User: The target is a toxin from Pseudomonadota, or possibly one domain of it. Its site spans a helix, the loop after it and nearby strands. The binder is an antibody Fv.

Target sequence: MGIGLAECAEAIREGRLLDQLESTNYPGQKIAVVEHNGYAFAVPYVENDEEIFLKTAFPSRKLTRKYLRN

Starting antibody: VH: QVQLVQSGAEVKKPGASVKVSCKASGYTFTSYGIHWVRQAPGQRLEWMGDIYSSSSNTGYNQKFKGRVTITRDTSASTAYMELSSLRSEDTAVYYCARQEGGSLDSWGQGTLVTVSS VL: DIVMTQSPLSLPVTPGEPASISCRSRQSRLINGVEPHLAWYLQKPGQSPQLLIYKVSNRASGVPDRFSGSGSGTDFTLKISRVEAEDVGVYYCFQLLLRRVTFGGGTKLEIK

Folding the sequences together gives this model.
Amino acid sequence: MGIGLAECAEAIREGRLLDQLESTNYPGQKIAVVEHNGYAFAVPYVENDEEIFLKTAFPSRKLTRKYLRN
Amino acid sequence: QVQLVQSGAEVKKPGASVKVSCKASGYTFTSYGIHWVRQAPGQRLEWMGDIYSSSSNTGYNQKFKGRVTITRDTSASTAYMELSSLRSEDTAVYYCARQEGGSLDSWGQGTLVTVSS
Amino acid sequence: DIVMTQSPLSLPVTPGEPASISCRSRQSRLINGVEPHLAWYLQKPGQSPQLLIYKVSNRASGVPDRFSGSGSGTDFTLKISRVEAEDVGVYYCFQLLLRRVTFGGGTKLEIK
């Protein structure tokens, strides 16, 4: 079960941001690593000076291990 | 209890560098980011940059790009801010602060850096 | 970036009277059309800033209930129901979104 984009936006506004990564495959795209309910999600996004547009959200076991389980 | 304890005041000449330390205690250092904020005498607070303590990924205010370097030492639970090519207008109190959620919830006591000839 | 303006810049208050401070963000970066959350800080004379209000209206630990925050969109307000001498200092509004940090210009609260 995933997370909706509205929930991702709220998580980001609440500062549940674990890291911020650059995309090597999509210039201009960044990836927010977002914590939600103890799990890490990769959230690709694009931005300009006025807005941040979240594209989607993927749960990630790898990111969860890296950032949330030592 | 969360504490951030900064290194002592510094007096520097123009052109020199300064490195201010910020030792954290009372929480898991790698779980929170650290921000650096300065305040020139009588002026507003000015954000300089931050570091994700877990990954050491940094972000900087463009105003300071090329002159500021933020690092951390996880074994010492300590963040550092180094400002190079100092000018008299860099005279300010420099603060570190922990990011919790969407705010800076704990602040260091501040480090006065005076740049004078 | 983000530009936040506070009013008033200086606020002289008689002890026991209420005070109200406004913060307006003009160019806040939105996330999917929604404004970032807003926080308030107090910097007492000679001290570091301390968090008063987070997420618009939540008081930080240890903050008296005479402080309240409200607002939405681009307009936010900090209210002090009965000003006390210990409330003297400079109040700053604050937003943080995806590593973009902005402070308001400050409102100096003084006892008259």
């Amino acid at each position: 079960m995933g997370i909706g984009l509205a929930e991702c936006a709220e998580a980001i506004r609440e500062g549940r941001l674990l890291d911020q990564l650059e995309s090597t495959n999509y210039p201009g795209q960044k990836i927010a690593v977002v914590e939600h309910n103890g799990y890490a999600f990769a959230v690709p996004y694009v931005e300009n000076d006025e807005e941040i547009f979240l594209k989607t959200a993927f749960p990630s076991r790898k990111l969860t291990r890296k950032y949330l389980r030592n | 209890q969360v504490q951030l304890v900064q290194s002592g005041a510094e007096v520097k000449k123009p052109g020199a560098s300064v490195k201010v330390s910020c030792k954290a205690s009372g929480y898991t250092f790698t779980s929170y980011g650290i921000h650096w904020v300065r305040q020139a005498p009588g002026q507003r607070l000015e954000w300089m940059g931050d570091i994700y303590s877990s990954s050491s990924n940094t972000g900087y205010n463009q105003k300071f790009k090329g002159r500021v370097t933020i690092t951390r030492d996880t074994s010492a639970s300590t963040a550092y801010m180094e400002l190079s090519s100092l000018r008299s207008e860099d005279t300010a109190v420099y603060y570190c602060a922990r990011q919790e959620g969407g705010s800076l919830d704990s602040w260091g006591q501040g480090t006065l850096v005076t740049v004078s000839s | 970036d983000i530009v936040m303006t506070q009013s008033p810049l200086s606020l002289p208050v008689t002890p026991g009277e209420p005070a109200s401070i406004s913060c307006r963000s003009r160019q806040s970066r939105l996330i999917n059309g929604v404004e970032p959350h807003l926080a308030w800080y107090l910097q007492k004379p000679g001290q570091s800033p301390q968090l008063l209000i987070y997420k618009v209206s939540n008081r930080a630990s240890g903050v008296p209930d005479r402080f309240s925050g409200s607002g939405s969109g681009t307009d936010f307000t900090l209210k002090i129901s009965r000003v006390e001498a210990e409330d003297v200092g400079v109040y700053y509004c604050f937003q943080l979104l995806l590593r973009r940090v902005t402070f308001g210009g400050g409102t100096k609260l003084e006892i008259k």

How should I read the results?

Reply: All structures and changes in binding are computed, with none measured. Numbering runs sequentially along each chain rather than following an antibody scheme. Antibody residues are marked heavy-chain or light-chain, and all others are the target's.

User: What does light-chain L30W/E35I do, in CDR-L1? The leucine makes backbone hydrogen bonds with E50 and I52 and rests against E51, while the glutamate grazes R13.

Reply: The mutant scores about level with the starting antibody, which remains the current lead. The tryptophan keeps the I52 bond but loses E50 and E51, and the isoleucine's backbone bonds to R13. Pairing through the backbone may explain why a much larger side chain fits at light-chain 30.

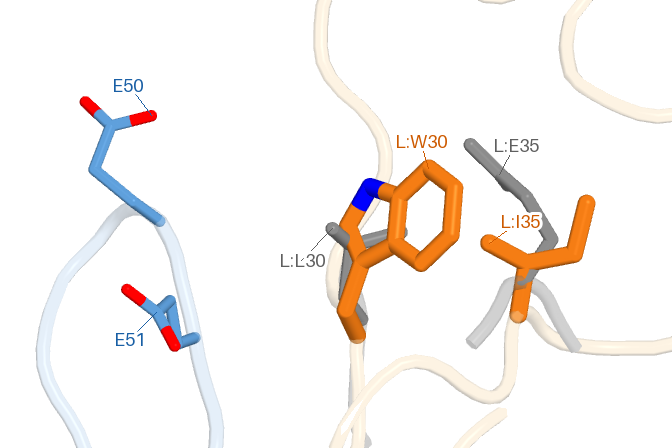
Light-chain L30W/E35I near target E50 and E51, with old side chains gray, new ones orange and target residues blue. Throughout, dashed lines are the polar contacts of just the one model drawn; some don't hold up in repeat predictions, and the text doesn't count them.

User: And light-chain R29E/I31V? The arginine forms a salt bridge with E47, bonds to the N48 backbone and lies along E50 to I52. The isoleucine nestles among A9, I12, R13, I52 and L54.

Reply: By the model, binding is about as likely as before, so the current lead stays. The glutamate only brushes E50, while the valine still meets I52 and L54. Light-chain R100 picks up the N48 bond, perhaps compensating.

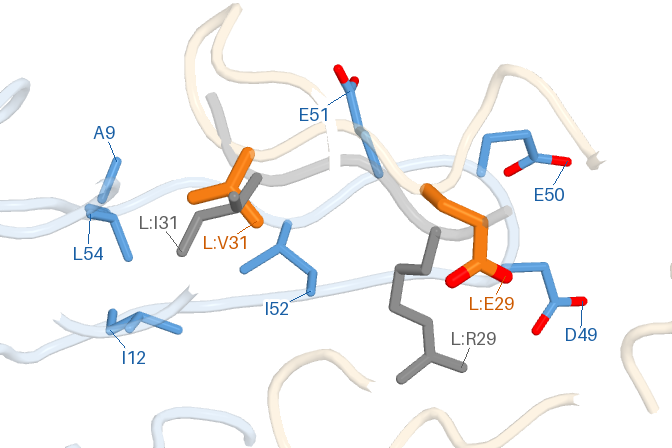
Light-chain R29E/I31V with target A9, I12, D49 to I52 and L54.

User: What about light-chain I31S/K55E? That changes the same isoleucine and a CDR-L2 lysine that pairs with E14.

Reply: The pair is predicted to destabilize the complex severely, and no reliable placement emerges. Serine probably leaves a greasy patch uncovered, while glutamate would repel E14. Either could be responsible.

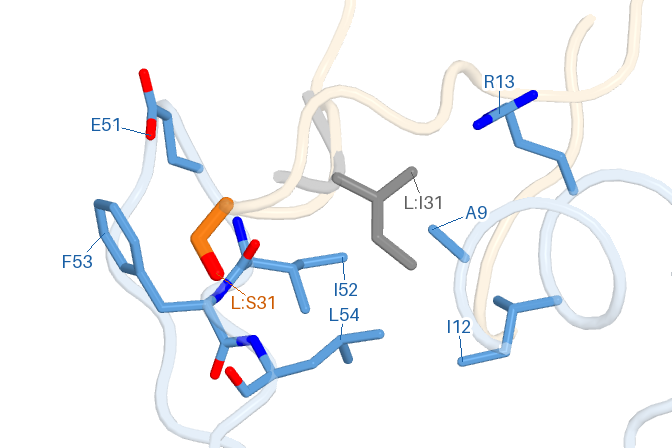
Light-chain I31S, overlaid on the earlier pose, with target A9, I12, R13 and E51 to L54.

User: In CDR-H3, heavy-chain G101 skims E14 and G15, and heavy-chain G102 makes a backbone bond with E14. How does G101L/G102Y fare?

Reply: It scores below the current lead. Both new side chains touch E14, and the tyrosine also meets R13 and hydrogen-bonds to E10, but the backbone bond disappears. Replacing adjacent glycines may strain the loop, though the contacts alone do not explain the drop.

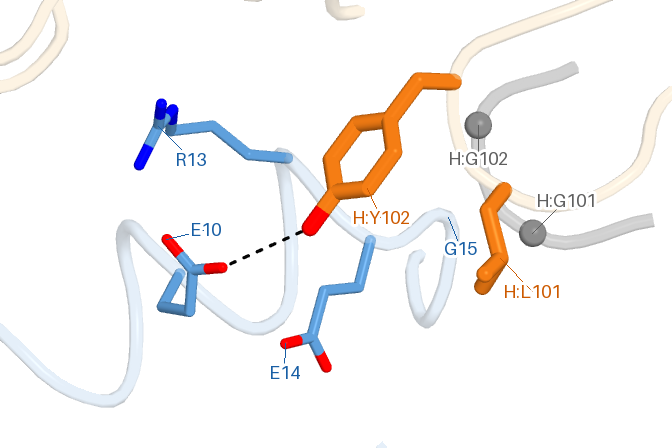
Heavy-chain G101L/G102Y with target E10, R13, E14 and G15.

User: Light-chain E35 and P36 each make only glancing contact with R13. What happens with E35T/P36F?

Reply: This mutant is less likely to bind, by the model. The phenylalanine reaches I52, but light-chain R29 loses E51 and I52, and heavy-chain G102 loses its E14 bond. The proline may help shape CDR-L1.

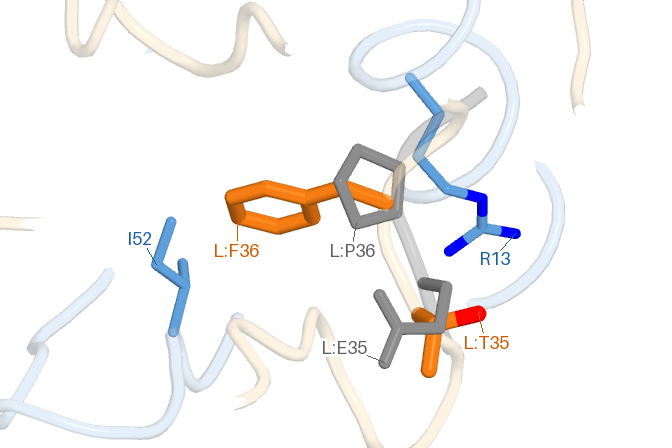
Light-chain E35T/P36F with target R13 and I52.

User: Consider heavy-chain Y52V with light-chain L98F. The CDR-H2 tyrosine covers L17, L18 and D19, and the CDR-L3 leucine sits against I12, L17, Y45 and I52.

Reply: Predicted stability is essentially unchanged, and the current lead stands. The phenylalanine keeps the leucine's partners and adds A32. The valine hardly reaches the target, but heavy-chain S54 and N57 gain hydrogen bonds to L18 and D19, possibly offsetting that loss.

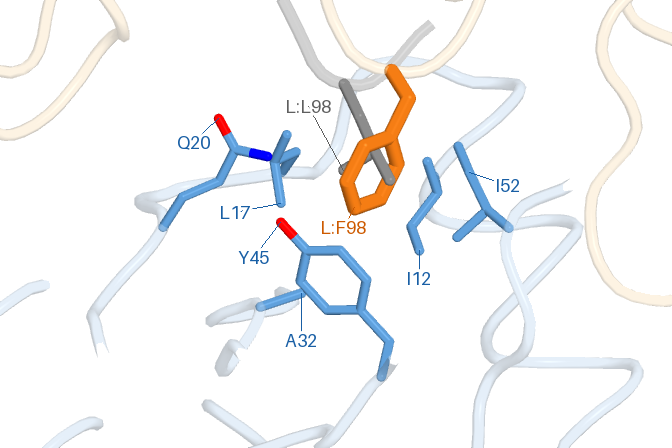
Light-chain L98F with target I12, L17, Q20, A32, Y45 and I52.

User: How about heavy-chain G102E with light-chain N32V? The glycine has its E14 bond. The asparagine pairs with the I52 backbone, and both touches L54 and bonds to its backbone.

Reply: The mutant scores far below the current lead, and the model cannot place it with confidence. Valine has no side-chain group for hydrogen bonding, and glutamate would bring negative charge near E14. Their effects cannot be separated.

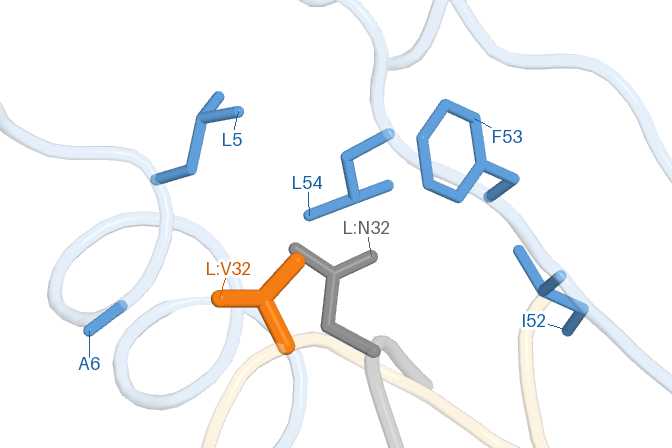
Light-chain N32V with target L5, A6, I52, F53 and L54.

User: What of light-chain L30K/H37F? The leucine pairs with the E50 and I52 backbones. The CDR-L1 histidine bonds to E10 and leans on R13 and E14.

Reply: These replacements are predicted to stabilize the complex, and the mutant becomes the current lead. The lysine keeps the I52 bond, and the phenylalanine stays against R13 and E14 without bonding to E10. Positive charge may suit the acidic stretch around E50, and a nonpolar ring may suit the helix side chains' carbon stems, but neither replacement is tested alone.

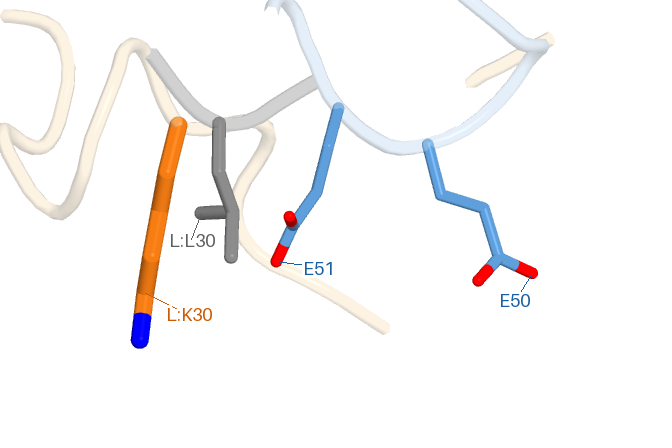
Light-chain L30K with target E50 and E51.

User: From there, what does light-chain R29L/I31Y do? The arginine now only skirts D49, E50 and I52, while the isoleucine contacts A9, I12, I52 and L54.

Reply: It scores below the current lead. The leucine touches I52, but the tyrosine retains only A9, and light-chain N32 loses its I52 bond and its packing with L54. The ring is probably too bulky here, prying the loop off the strand.

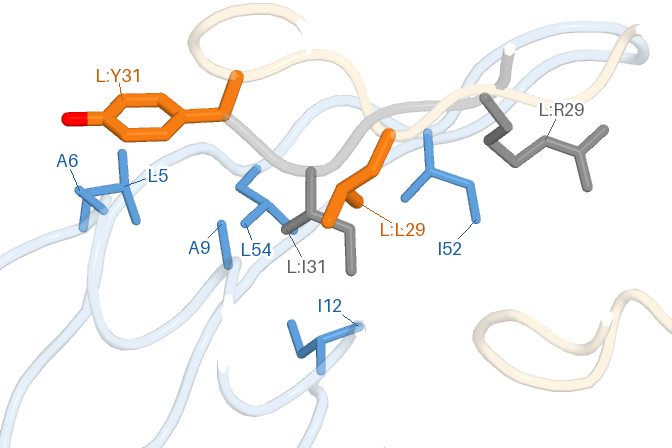
Light-chain R29L/I31Y, with the old binder overlaid on the new pose, beside target L5, A6, A9, I12, I52 and L54.

User: And light-chain P36A/F37H? The proline grazes R13, and the phenylalanine lies over R13 and E14.

Reply: By the model, binding becomes less likely. The alanine also just grazes R13, while the restored histidine bonds to R13 but loses E14. This fits a preference for a nonpolar residue at light-chain 37, although removing the proline could equally be the cause.

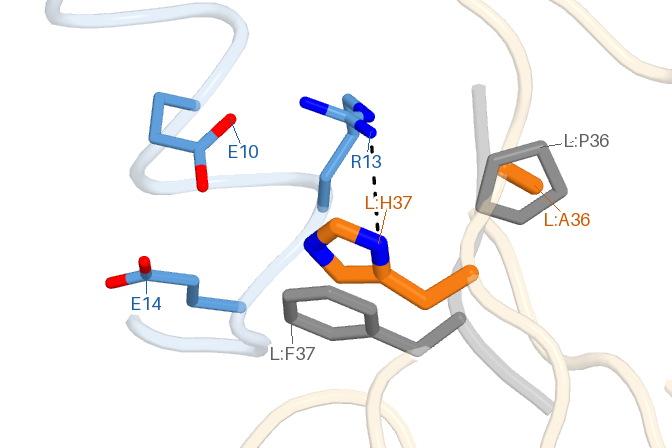
Light-chain P36A/F37H with target E10, R13 and E14.

User: What about light-chain F37V/L98K? That changes the same phenylalanine and the leucine among I12, L17, Y45 and I52.

Reply: This mutant scores above the current lead and takes its place. The valine scarcely reaches R13. The lysine keeps L17 and I52, makes a backbone bond with I12 and forms a salt bridge with E47. The pose shifts, with heavy-chain Y52 leaving D19 to bond with the G15 and L17 backbones. Lysine plausibly fits because its stem covers nonpolar surface while its tip reaches an acid, though the valine may contribute too.

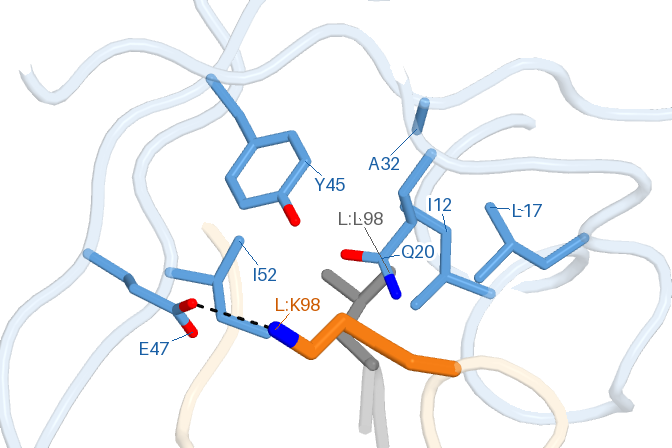
Light-chain L98K with target I12, L17, Q20, A32, Y45, E47 and I52.

User: How does heavy-chain Y52L/G102Y fare? The tyrosine now bonds to the backbone from G15 to L17 and contacts R16, L18 and E35. The glycine is only just in reach of R13 and E14.

Reply: It is more likely to bind, by the model, and is carried forward as the current lead. The leucine makes little contact, but the new tyrosine settles against R13 and E14. Heavy-chain S54 bonds to E35, and light-chain R29 regains its E47 salt bridge. Heavy-chain G102Y scores lower when paired with G101L, so its value may depend on the neighbouring glycine or the shifted pose.

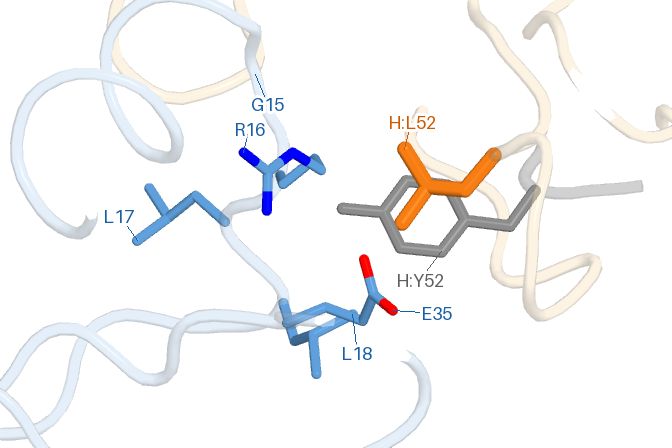
Heavy-chain Y52L with target G15 to L18 and E35.

User: What happens with light-chain V37D/L96H? The valine now rests on R13, and the CDR-L3 leucine on E14.

Reply: The pair is predicted to destabilize the complex. The histidine touches E14 and G15, but the aspartate largely loses R13, and light-chain R29 loses its salt bridge. Nearby E10 and E14 may make an acid unwelcome despite R13.

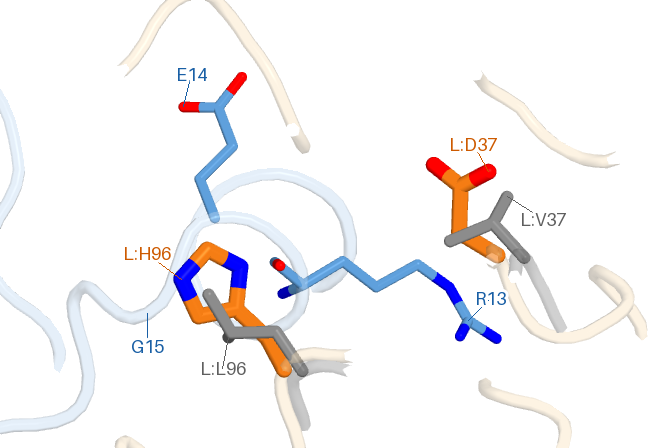
Light-chain V37D/L96H with target R13, E14 and G15.

User: And light-chain N32M/V37Q? The asparagine holds the I52 and L54 backbones, and the valine contacts R13.

Reply: This mutant is much less likely to bind, by the model, and adopts a different pose. The methionine moves to I12, L17, Y45 and I52 and bonds to Q20 through its backbone, while the glutamine finds no lasting partner. As with light-chain N32V, losing the asparagine may loosen the strand pairing.

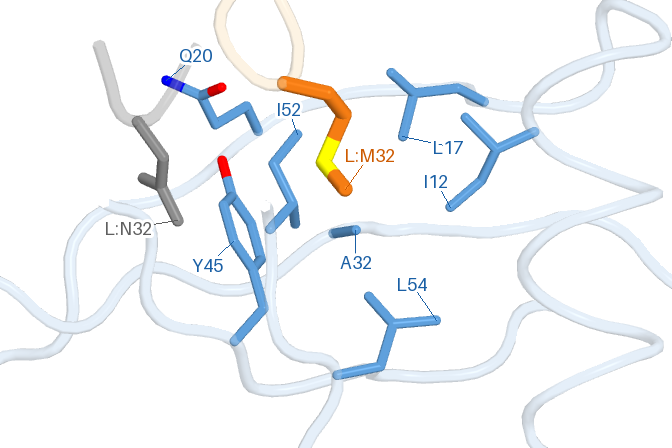
Light-chain N32M, with the old binder overlaid on the new pose, beside target I12, L17, Q20, A32, Y45, I52 and L54.

User: What about light-chain I31Y/G33N? The isoleucine sits between the helix and I52 and L54, and the glycine's backbone bonds to E51.

Reply: It scores far below the current lead, with no trustworthy pose. Tyrosine probably crowds the site again, and replacing glycine may also restrict the loop's turn.

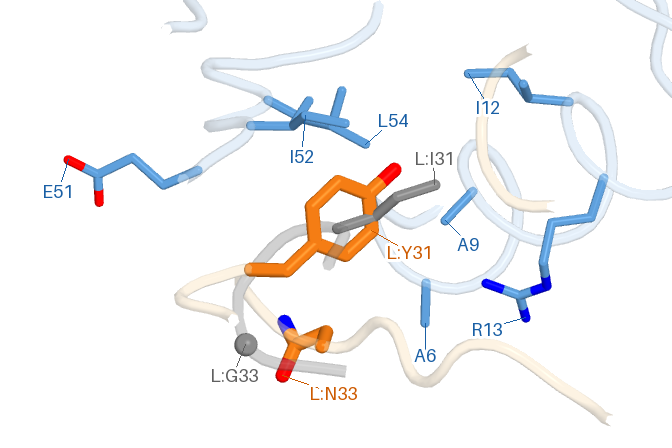
Light-chain I31Y/G33N with target A6, A9, I12, R13, E51, I52 and L54.

User: Which design comes out best overall, and what does this target want?

Reply: The best carries heavy-chain Y52L/G102Y and light-chain L30K/H37V/L98K. It scores far above the start, with a confidently predicted interface.

Its sequence: VH: QVQLVQSGAEVKKPGASVKVSCKASGYTFTSYGIHWVRQAPGQRLEWMGDILSSSSNTGYNQKFKGRVTITRDTSASTAYMELSSLRSEDTAVYYCARQEGYSLDSWGQGTLVTVSS VL: DIVMTQSPLSLPVTPGEPASISCRSRQSRKINGVEPVLAWYLQKPGQSPQLLIYKVSNRASGVPDRFSGSGSGTDFTLKISRVEAEDVGVYYCFQLLKRRVTFGGGTKLEIK

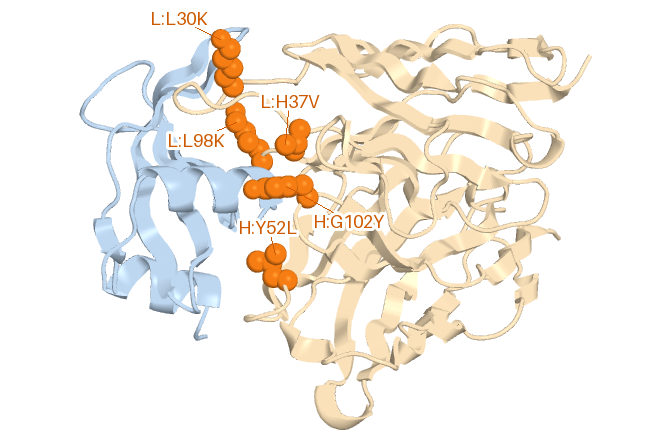
The final complex, with the target pale blue, the binder pale orange and side chains that differ from the start as orange spheres.

Reply: The predictions favor an interface carried mainly by the light chain, with CDR-L1 pairing along the target backbone from E50 to L54. They favor a compact hydrophobic residue at light-chain 31, against A9, I12, I52 and L54, followed by the native asparagine and glycine. Lysine suits light-chain 30, near the acidic loop, and light-chain 98, where it spans nonpolar surface to reach E47. Light-chain R29 also meets E47 but appears replaceable. Over the helix, the preferred combination is a nonpolar residue at light-chain 37 and tyrosine at heavy-chain 102, with heavy-chain G101 kept.

The predictions disfavor serine or tyrosine at light-chain 31, loss of light-chain N32 or P36, and new acids near E14. Every replacement comes paired with another, so these single-position preferences remain inferences.